# Nanobody design against an archaeal glutaredoxin domain-containing protein

Target sequence: MRPIGFLKDDSVTMTAQTVRAQTKPLKRYWRLKTLEKFQQLLEECETDFLLFTQTVCPYCTLAKRTLDWKGLTYTVVNFDHEGDLRFDVVRETGHRTVPICYDIRGDEPIFVGGSDHLLKYL

Starting nanobody, numbered sequentially: QVQLQESGGGLVQAGGSLRLSCAASGNTSGDLLVGWYRQAPGKEREFVAGIFETLSLYADSVKGRFTISRDNAKNTVYLQMNSLKPEDTAVYYCAAVDLQTDEEYWGQGTQVTVSS

The two are predicted to dock like this:
């Protein structure tokens, strides 16, 4: 029933030891799947830039307009629509706020940072 | 609604300087991204410079010669244009974006003519 072994009524629960063994691989599997989605977005992006945003985001608007000013194209991935993706992107970049900006123009994606980094980068 | 009024255009000799002003009025309490564009005869409108708070961005053709700045007390953005060249001749437009609403506003334009 549970890992401490006192409750032998198993009609509705698994043991905590069994539950932990199953949830750890599932959490790692889920993280690997969302990391693959993040990497796929970077690899498949055909625009000059890729932006990770959220719905109410004035600095995301600043990033979009800055790219418009330079005549650069961009793809928007909204974290409010891709909830599980945010954790992996933040973990990979170390950047906790939106927007998170990538330059896709070269052979490899370049992490640029937020809007203040983007303005200096351009 | 935001209204933009440009001023400071005129005729100047090559190597000279001008300062353009863009005064914003109306509902200006939001986060405004303000920029300058220019359009020479027979050419497409092109970006010149933009400012948000202390962050500024310049077209490559004007870096080092033009400086954009903001006076928040006057709700006015300036474009200091130094070392002017005949190719800087254009109508200069002020534009603003309300970053909260993504709404865009344009001024009427001011002529800058640089003679050789």
């Amino acid at each position: 029933m549970r890992p401490i072994g006192f409750l032998k009524d198993d009609s509705v629960t698994m043991t905590a030891q069994t539950v932990r063994a199953q949830t750890k691989p599932l959490k790692r599997y889920w993280r690997l799947k969302t990391l693959e989605k993040f990497q796929q977005l970077l690899e498949e992006c055909e625009t000059d830039f890729l932006l990770f945003t959220q719905t109410v985001c004035p600095y995301c608007t600043l990033a979009k307009r800055t790219l418009d000013w330079k005549g650069l194209t961009y793809t928007v991935v909204n974290f409010d629509h891709e909830g599980d993706l945010r954790f992996d992107v933040v973990r990979e970049t170390g950047h906790r706020t939106v927007p998170i900006c990538y330059d896709i123009r070269g052979d490899e994606p370049i992490f640029v940072g937020g809007s203040d980094h983007l303005l200096k980068y351009l | 609604q935001v209204q933009l009024q440009e001023s400071g255009g005129g005729l100047v000799q090559a190597g000279g300087s001008l300062r353009l002003s863009c005064a914003a009025s109306g509902n200006t309490s939001g986060d405004l991204l303000v920029g300058w564009y220019r359009q020479a005869p027979g050419k497409e409108r092109e970006f010149v410079a933009g400012i948000f708070e202390t962050l500024s961005l310049y077209a490559d053709s004007v870096k080092g010669r033009f400086t954009i700045s903001r006076d928040n007390a006057k709700n006015t953005v300036y474009l200091q244009m130094n070392s002017l060249k005949p190719e800087d001749t254009a109508v200069y437009y002020c534009a603003a974006v309300d970053l909260q609403t993504d709404e865009e506003y344009w001024g009427q334009g001011t002529q800058v003519t640089v003679s050789s």

All structures and binding effects here were computed, and none has been checked by experiment.

## Round 1: Phe52Tyr/Glu53Arg

In the binder's CDR2, Phe52 lay against target Tyr59 and Leu62, while Glu53 only grazed Tyr59. The variant was predicted to bind better than the starting design and became the incumbent. Tyr52 kept both contacts, Arg53 hydrogen-bonded to Tyr59, and binder Gln100 reached target Pro58. The new bond may have helped, but neither substitution was tested alone.

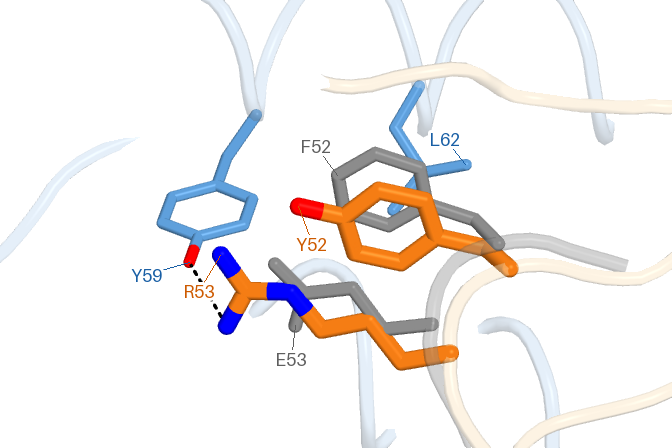
Phe52Tyr/Glu53Arg beside target Tyr59 and Leu62, with old side chains gray, new ones orange and target residues blue. Only one of the repeated predictions is pictured each time, with dashes for its possible hydrogen bonds; the text goes by what most predictions agree on, which may be fewer bonds.

## Round 2: Ile51Tyr/Tyr52Leu

CDR2's Ile51 had marginal contact with target Trp69, and Tyr52 covered target Tyr59 and Leu62. Predicted binding was far worse, and the pair was dropped. No reliable complex emerged, so crowding at 51 and loss of the ring at 52 remained only possible causes.

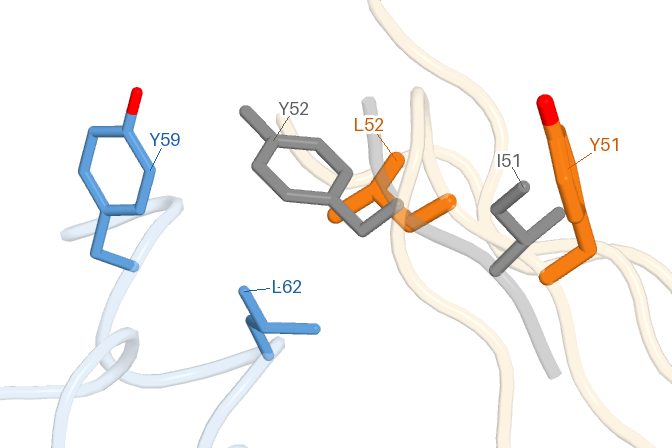
Ile51Tyr/Tyr52Leu with target Tyr59 and Leu62.

## Round 3: Leu57Val/Tyr58Asn

CDR2's Leu57 touched target Thr66, Trp69, Lys70 and Leu122, and binder Tyr58 made a backbone hydrogen bond to Lys70. This design was predicted to bind worse, so the incumbent stayed. The shorter Val57 reached only Trp69 and Lys70, and Asn58 lost the bond. Either loss could have contributed.

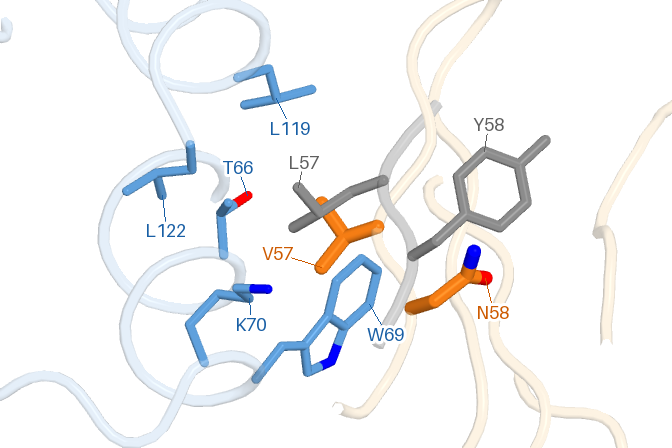
Leu57Val/Tyr58Asn with target Thr66, Trp69, Lys70, Leu119 and Leu122.

## Round 4: Leu55His

Leu55 in CDR2 rested against target Asp116, Leu119 and Lys120. With histidine, predicted binding was about the same, and the substitution was not kept. His55 retained Leu119 and Lys120, suggesting that the lost Asp116 contact mattered little.

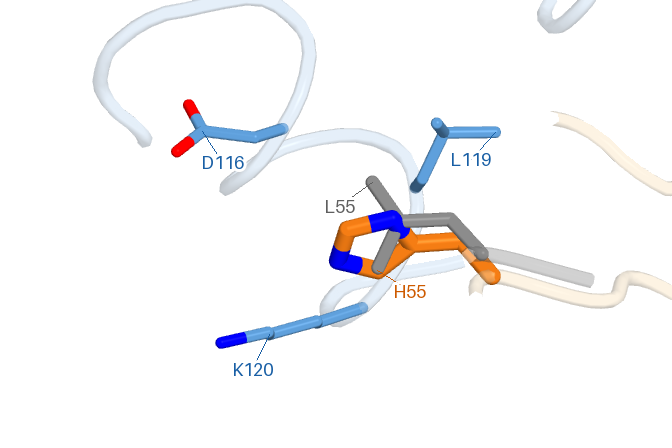
Leu55His with target Asp116, Leu119 and Lys120.

## Round 5: Leu55His/Glu104Trp

The same substitution at 55 was combined with one at CDR3's Glu104, which lay against target Arg65 and formed a salt bridge with it. The pair was predicted to bind better and was carried forward.

His55 behaved as before, and Trp104 leaned on Arg65. Binder Asp102 gained contact with target Thr61, while binder Tyr37 and Val97 lost packing against Trp69 and Arg65, respectively. Since Leu55His alone had been neutral, Trp104 probably supplied the gain in this background, perhaps through a cation–π interaction.

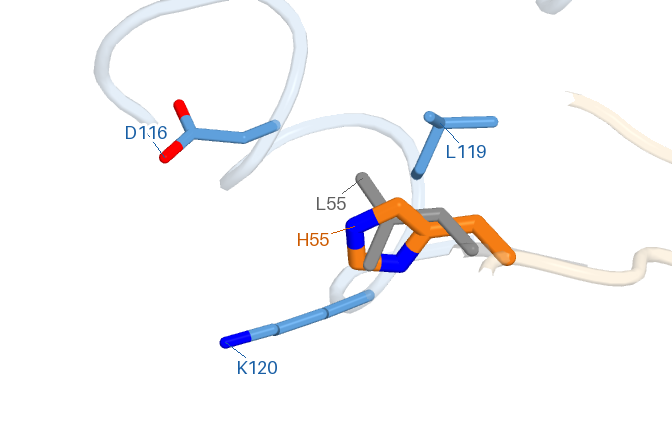
Leu55His, one of the two substitutions, with target Asp116, Leu119 and Lys120.

## Round 6: Asp102Asn

Asp102 in CDR3 touched target Thr61 and was salt-bridged to Arg65. The amide version was predicted to bind worse and was discarded. Asn102 offered Arg65 only a hydrogen bond, and binder Leu99 lost its backbone bond to Thr61. As the two side chains are similar in size, the missing charge was the likely cause.

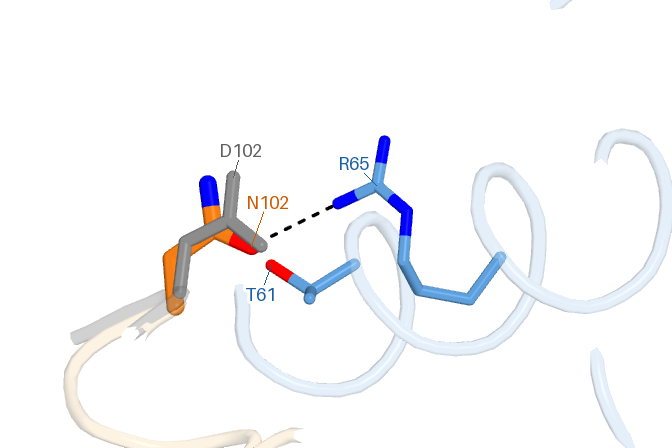
Asp102Asn with target Thr61 and Arg65.

## Round 7: Asp98Val

CDR3's Asp98 made no consistent contact with the target. The valine variant was predicted to bind better and took over as incumbent. Val98 had no regular partner either, so contacts did not explain the gain. An effect on loop shape or charge was possible.

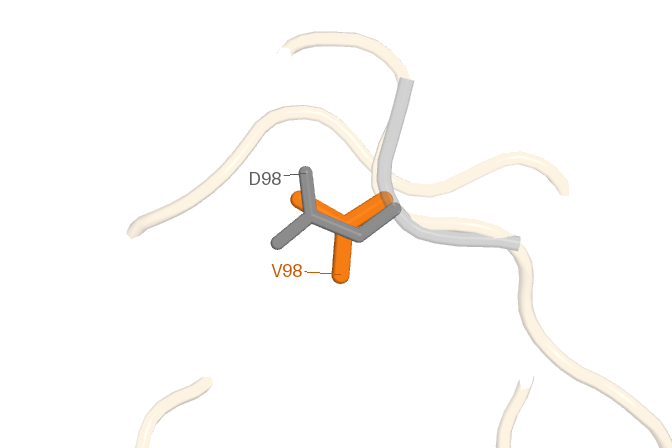
Asp98Val, with no target residue near enough to draw.

## Round 8: Gly50Asn/Arg53Leu

In CDR2, Gly50 just brushed target Trp69, and Arg53 by now only skimmed target Tyr59. The result was predicted to bind far worse and was rejected. Asn50 pressed against Trp69 and binder Gln100 met target Pro58, while Leu53 had no lasting contact. A side chain at 50 may have crowded Trp69, though the loss of arginine could also have mattered.

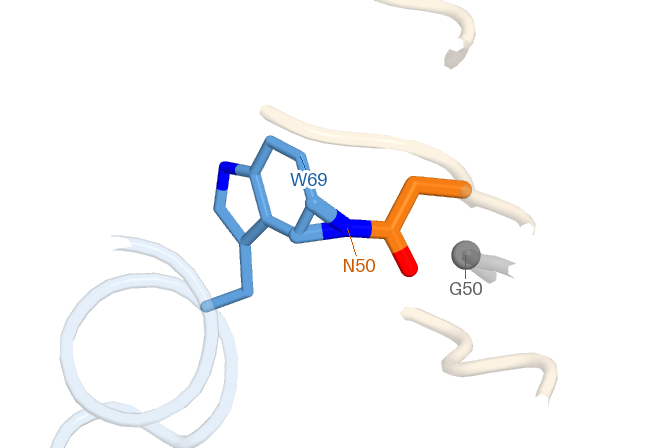
Gly50Asn, one of the two substitutions, with target Trp69.

## Round 9: Leu57Tyr

Binder Leu57 sat against target Thr66, Trp69 and Leu122. Tyrosine left predicted binding essentially unchanged, and leucine stayed. Tyr57 traded Leu122 for Lys70, while binder His55 lost target Lys120 and Tyr58 lost its backbone bond to Lys70. The site apparently accommodated a ring without net benefit.

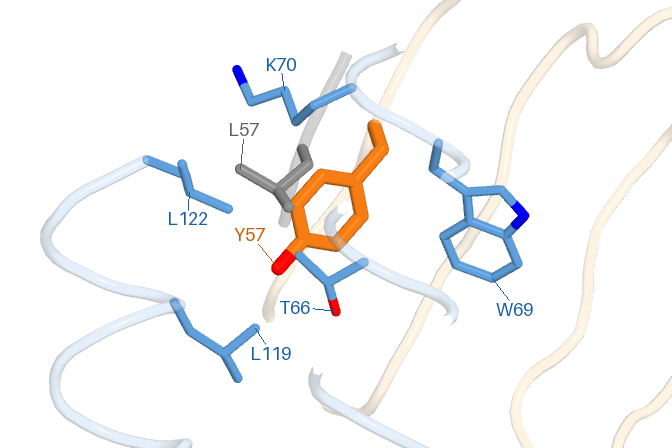
Leu57Tyr with target Thr66, Trp69, Lys70, Leu119 and Leu122.

## Round 10: Gly50Leu/Leu99Gly

Binder Gly50 lay at the edge of target Trp69. CDR3's Leu99 covered target Pro58, Thr61 and Leu62, with a backbone hydrogen bond to Thr61. The variant was predicted to bind far worse, and the incumbent stood. Its placement on the target was uncertain. Added bulk at 50 and removal of a hydrophobic anchor at 99 were both plausible causes.

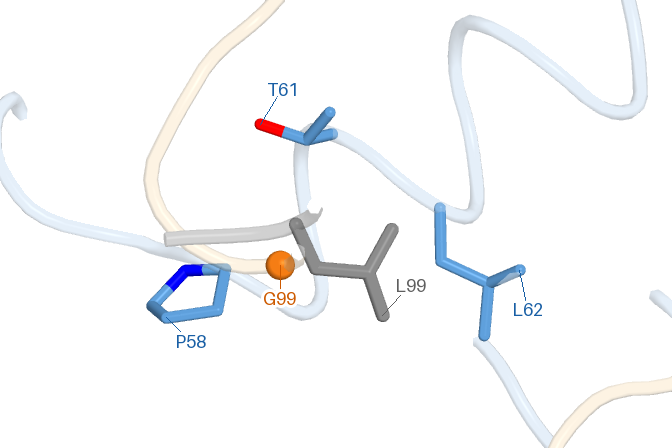
Leu99Gly, one of the two substitutions, with target Pro58, Thr61 and Leu62.

## Round 11: Asp102Asn

This substitution was repeated with Val98 present, where binder Asp102 still touched target Thr61 and paired with Arg65. Again the variant was predicted to bind worse and was set aside. Asn102 kept the Thr61 contact and hydrogen-bonded to Arg65, pointing more clearly to the value of the salt bridge.

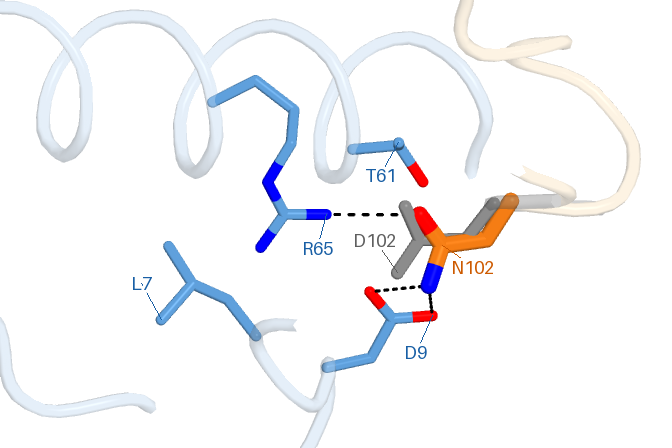
Asp102Asn with target Leu7, Asp9, Thr61 and Arg65, the old binder overlaid on the new pose.

## Round 12: Trp104Glu

Binder Trp104, which lay along target Arg65, was returned to glutamate. The reversion was predicted to bind better and became the incumbent. The salt bridge to Arg65 returned, although binder Leu99 lost its backbone bond to target Thr61.

This ran opposite to round 5, and Asp98Val was the only sequence change since then. With one fewer acid in CDR3, glutamate may have become more useful, but the contacts did not settle this.

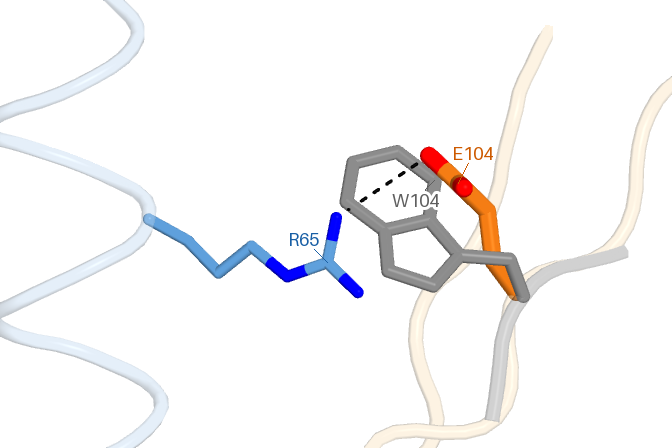
Trp104Glu with target Arg65.

## Round 13: Val34Leu/Leu57Arg

CDR1's Val34 scarcely reached target Trp69, while binder Leu57 contacted target Thr66, Trp69, Leu119 and Leu122. Predicted binding became far worse, and neither substitution was kept. The complex could not be modeled with confidence. Arginine may have been a poor fit for a largely hydrophobic patch beside target Lys70, but it was not tested alone.

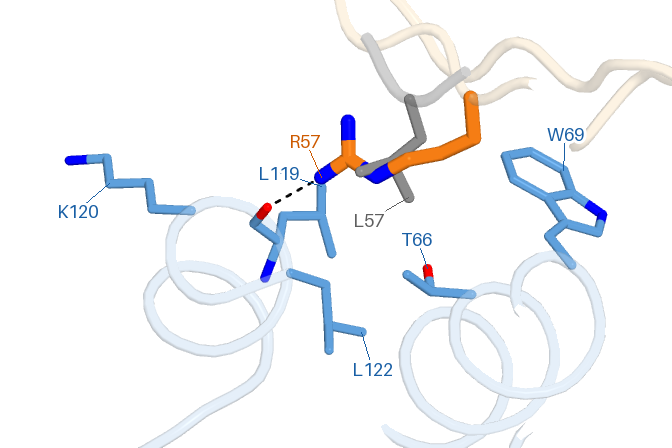
Leu57Arg, one of the two substitutions, with target Thr66, Trp69, Leu119, Lys120 and Leu122.

## Round 14: Val34Leu

Binder Val34, on the fringe of target Trp69, was next replaced by itself. This variant was predicted to bind worse and was not adopted. Leu34 stayed peripheral, binder Tyr37 lost packing against Trp69, and Leu99 regained its bond to target Thr61. The larger side chain may have disturbed its neighbors. The smaller setback suggested that Arg57 had added to the loss in round 13.

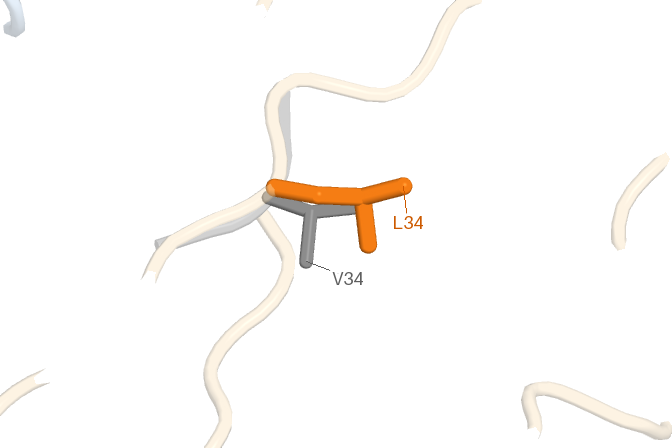
Val34Leu, with no target residue near enough to draw.

## Round 15: Val97Ile

Val97 in CDR3 rested on target Arg65. The isoleucine variant was predicted to bind about as well, so valine remained. Ile97 made the same contact, and its extra carbon apparently added little.

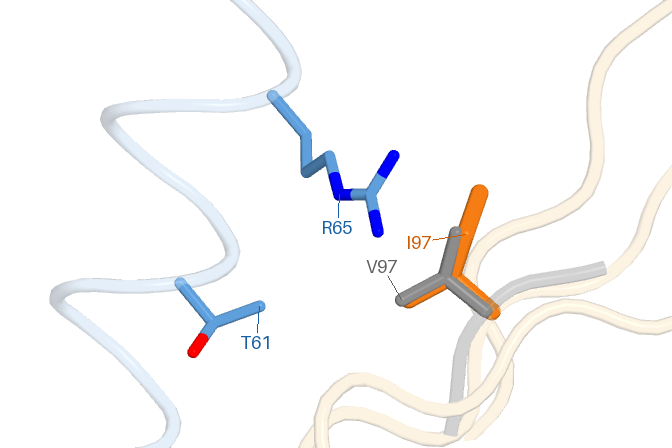
Val97Ile with target Thr61 and Arg65.

## Round 16: His55Trp/Glu104Tyr

Binder His55 touched target Leu119 and Lys120, and Glu104 was salt-bridged to target Arg65. The pair was predicted to bind better and became the incumbent.

Trp55 spanned target Thr66, Trp69 and Leu119 and hydrogen-bonded to the Leu119 backbone, while Tyr104 lay against Arg65. Binder Leu57 exchanged Thr66 and Leu122 for Lys70, Leu99 recovered its bond to Thr61, and Tyr37 lost packing against Trp69. The indole's reach across the target's helices was a plausible benefit, but its share could not be separated from that of Tyr104.

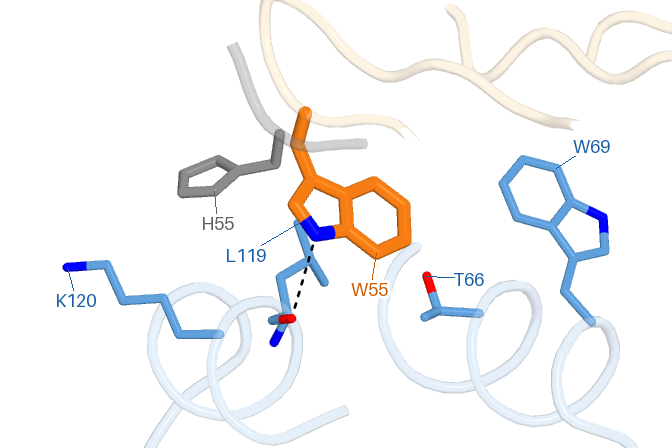
His55Trp, one of the two substitutions, with target Thr66, Trp69, Leu119 and Lys120.

## Final design

The best design came from round 16 and carried Phe52Tyr/Glu53Arg/Leu55Trp/Asp98Val/Glu104Tyr. It was predicted to bind far better than the starting nanobody, with a confidently modeled interface.

Final sequence: QVQLQESGGGLVQAGGSLRLSCAASGNTSGDLLVGWYRQAPGKEREFVAGIYRTWSLYADSVKGRFTISRDNAKNTVYLQMNSLKPEDTAVYYCAAVVLQTDEYYWGQGTQVTVSS

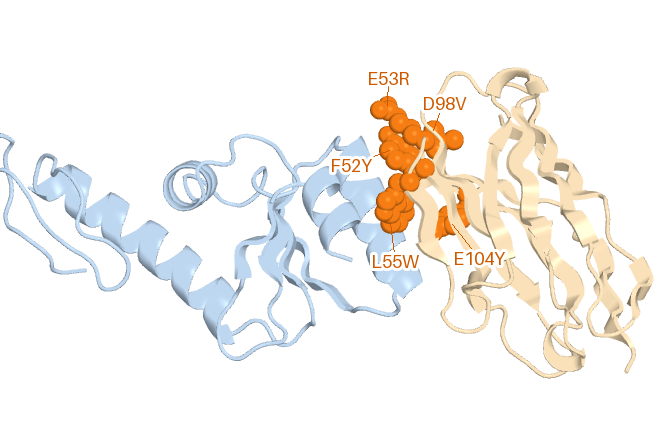
The final complex, with the target pale blue, the binder pale orange and side chains that differ from the start as orange spheres.

## What this target wants

The predictions favored hydrophobic and aromatic cover over the target's helical face. Binder Leu33, Phe47, Trp55 and Leu57 surrounded target Trp69, with Tyr37 supplying a hydrogen bond. Binder Leu33, Tyr52 and Leu99 covered target Leu62, and Leu99 also reached Pro58 and Thr61. Leucine or tyrosine suited binder position 57, and tryptophan at 55 extended the interface to the backbone of target Leu119.

At target Arg65, the clearest predicted preference was for a negative charge at binder position 102. Position 104 accepted an acid or an aromatic ring, depending on background. Valine was favored over aspartate at 98, despite lacking steady contact.

The predictions argued against neutralizing binder Asp102 or lengthening Val34 to leucine. With less certainty, because these came in pairs, they also disfavored a side chain at 50, tyrosine at 51, leucine at 52 or 53, valine or arginine at 57, asparagine at 58 and glycine at 99.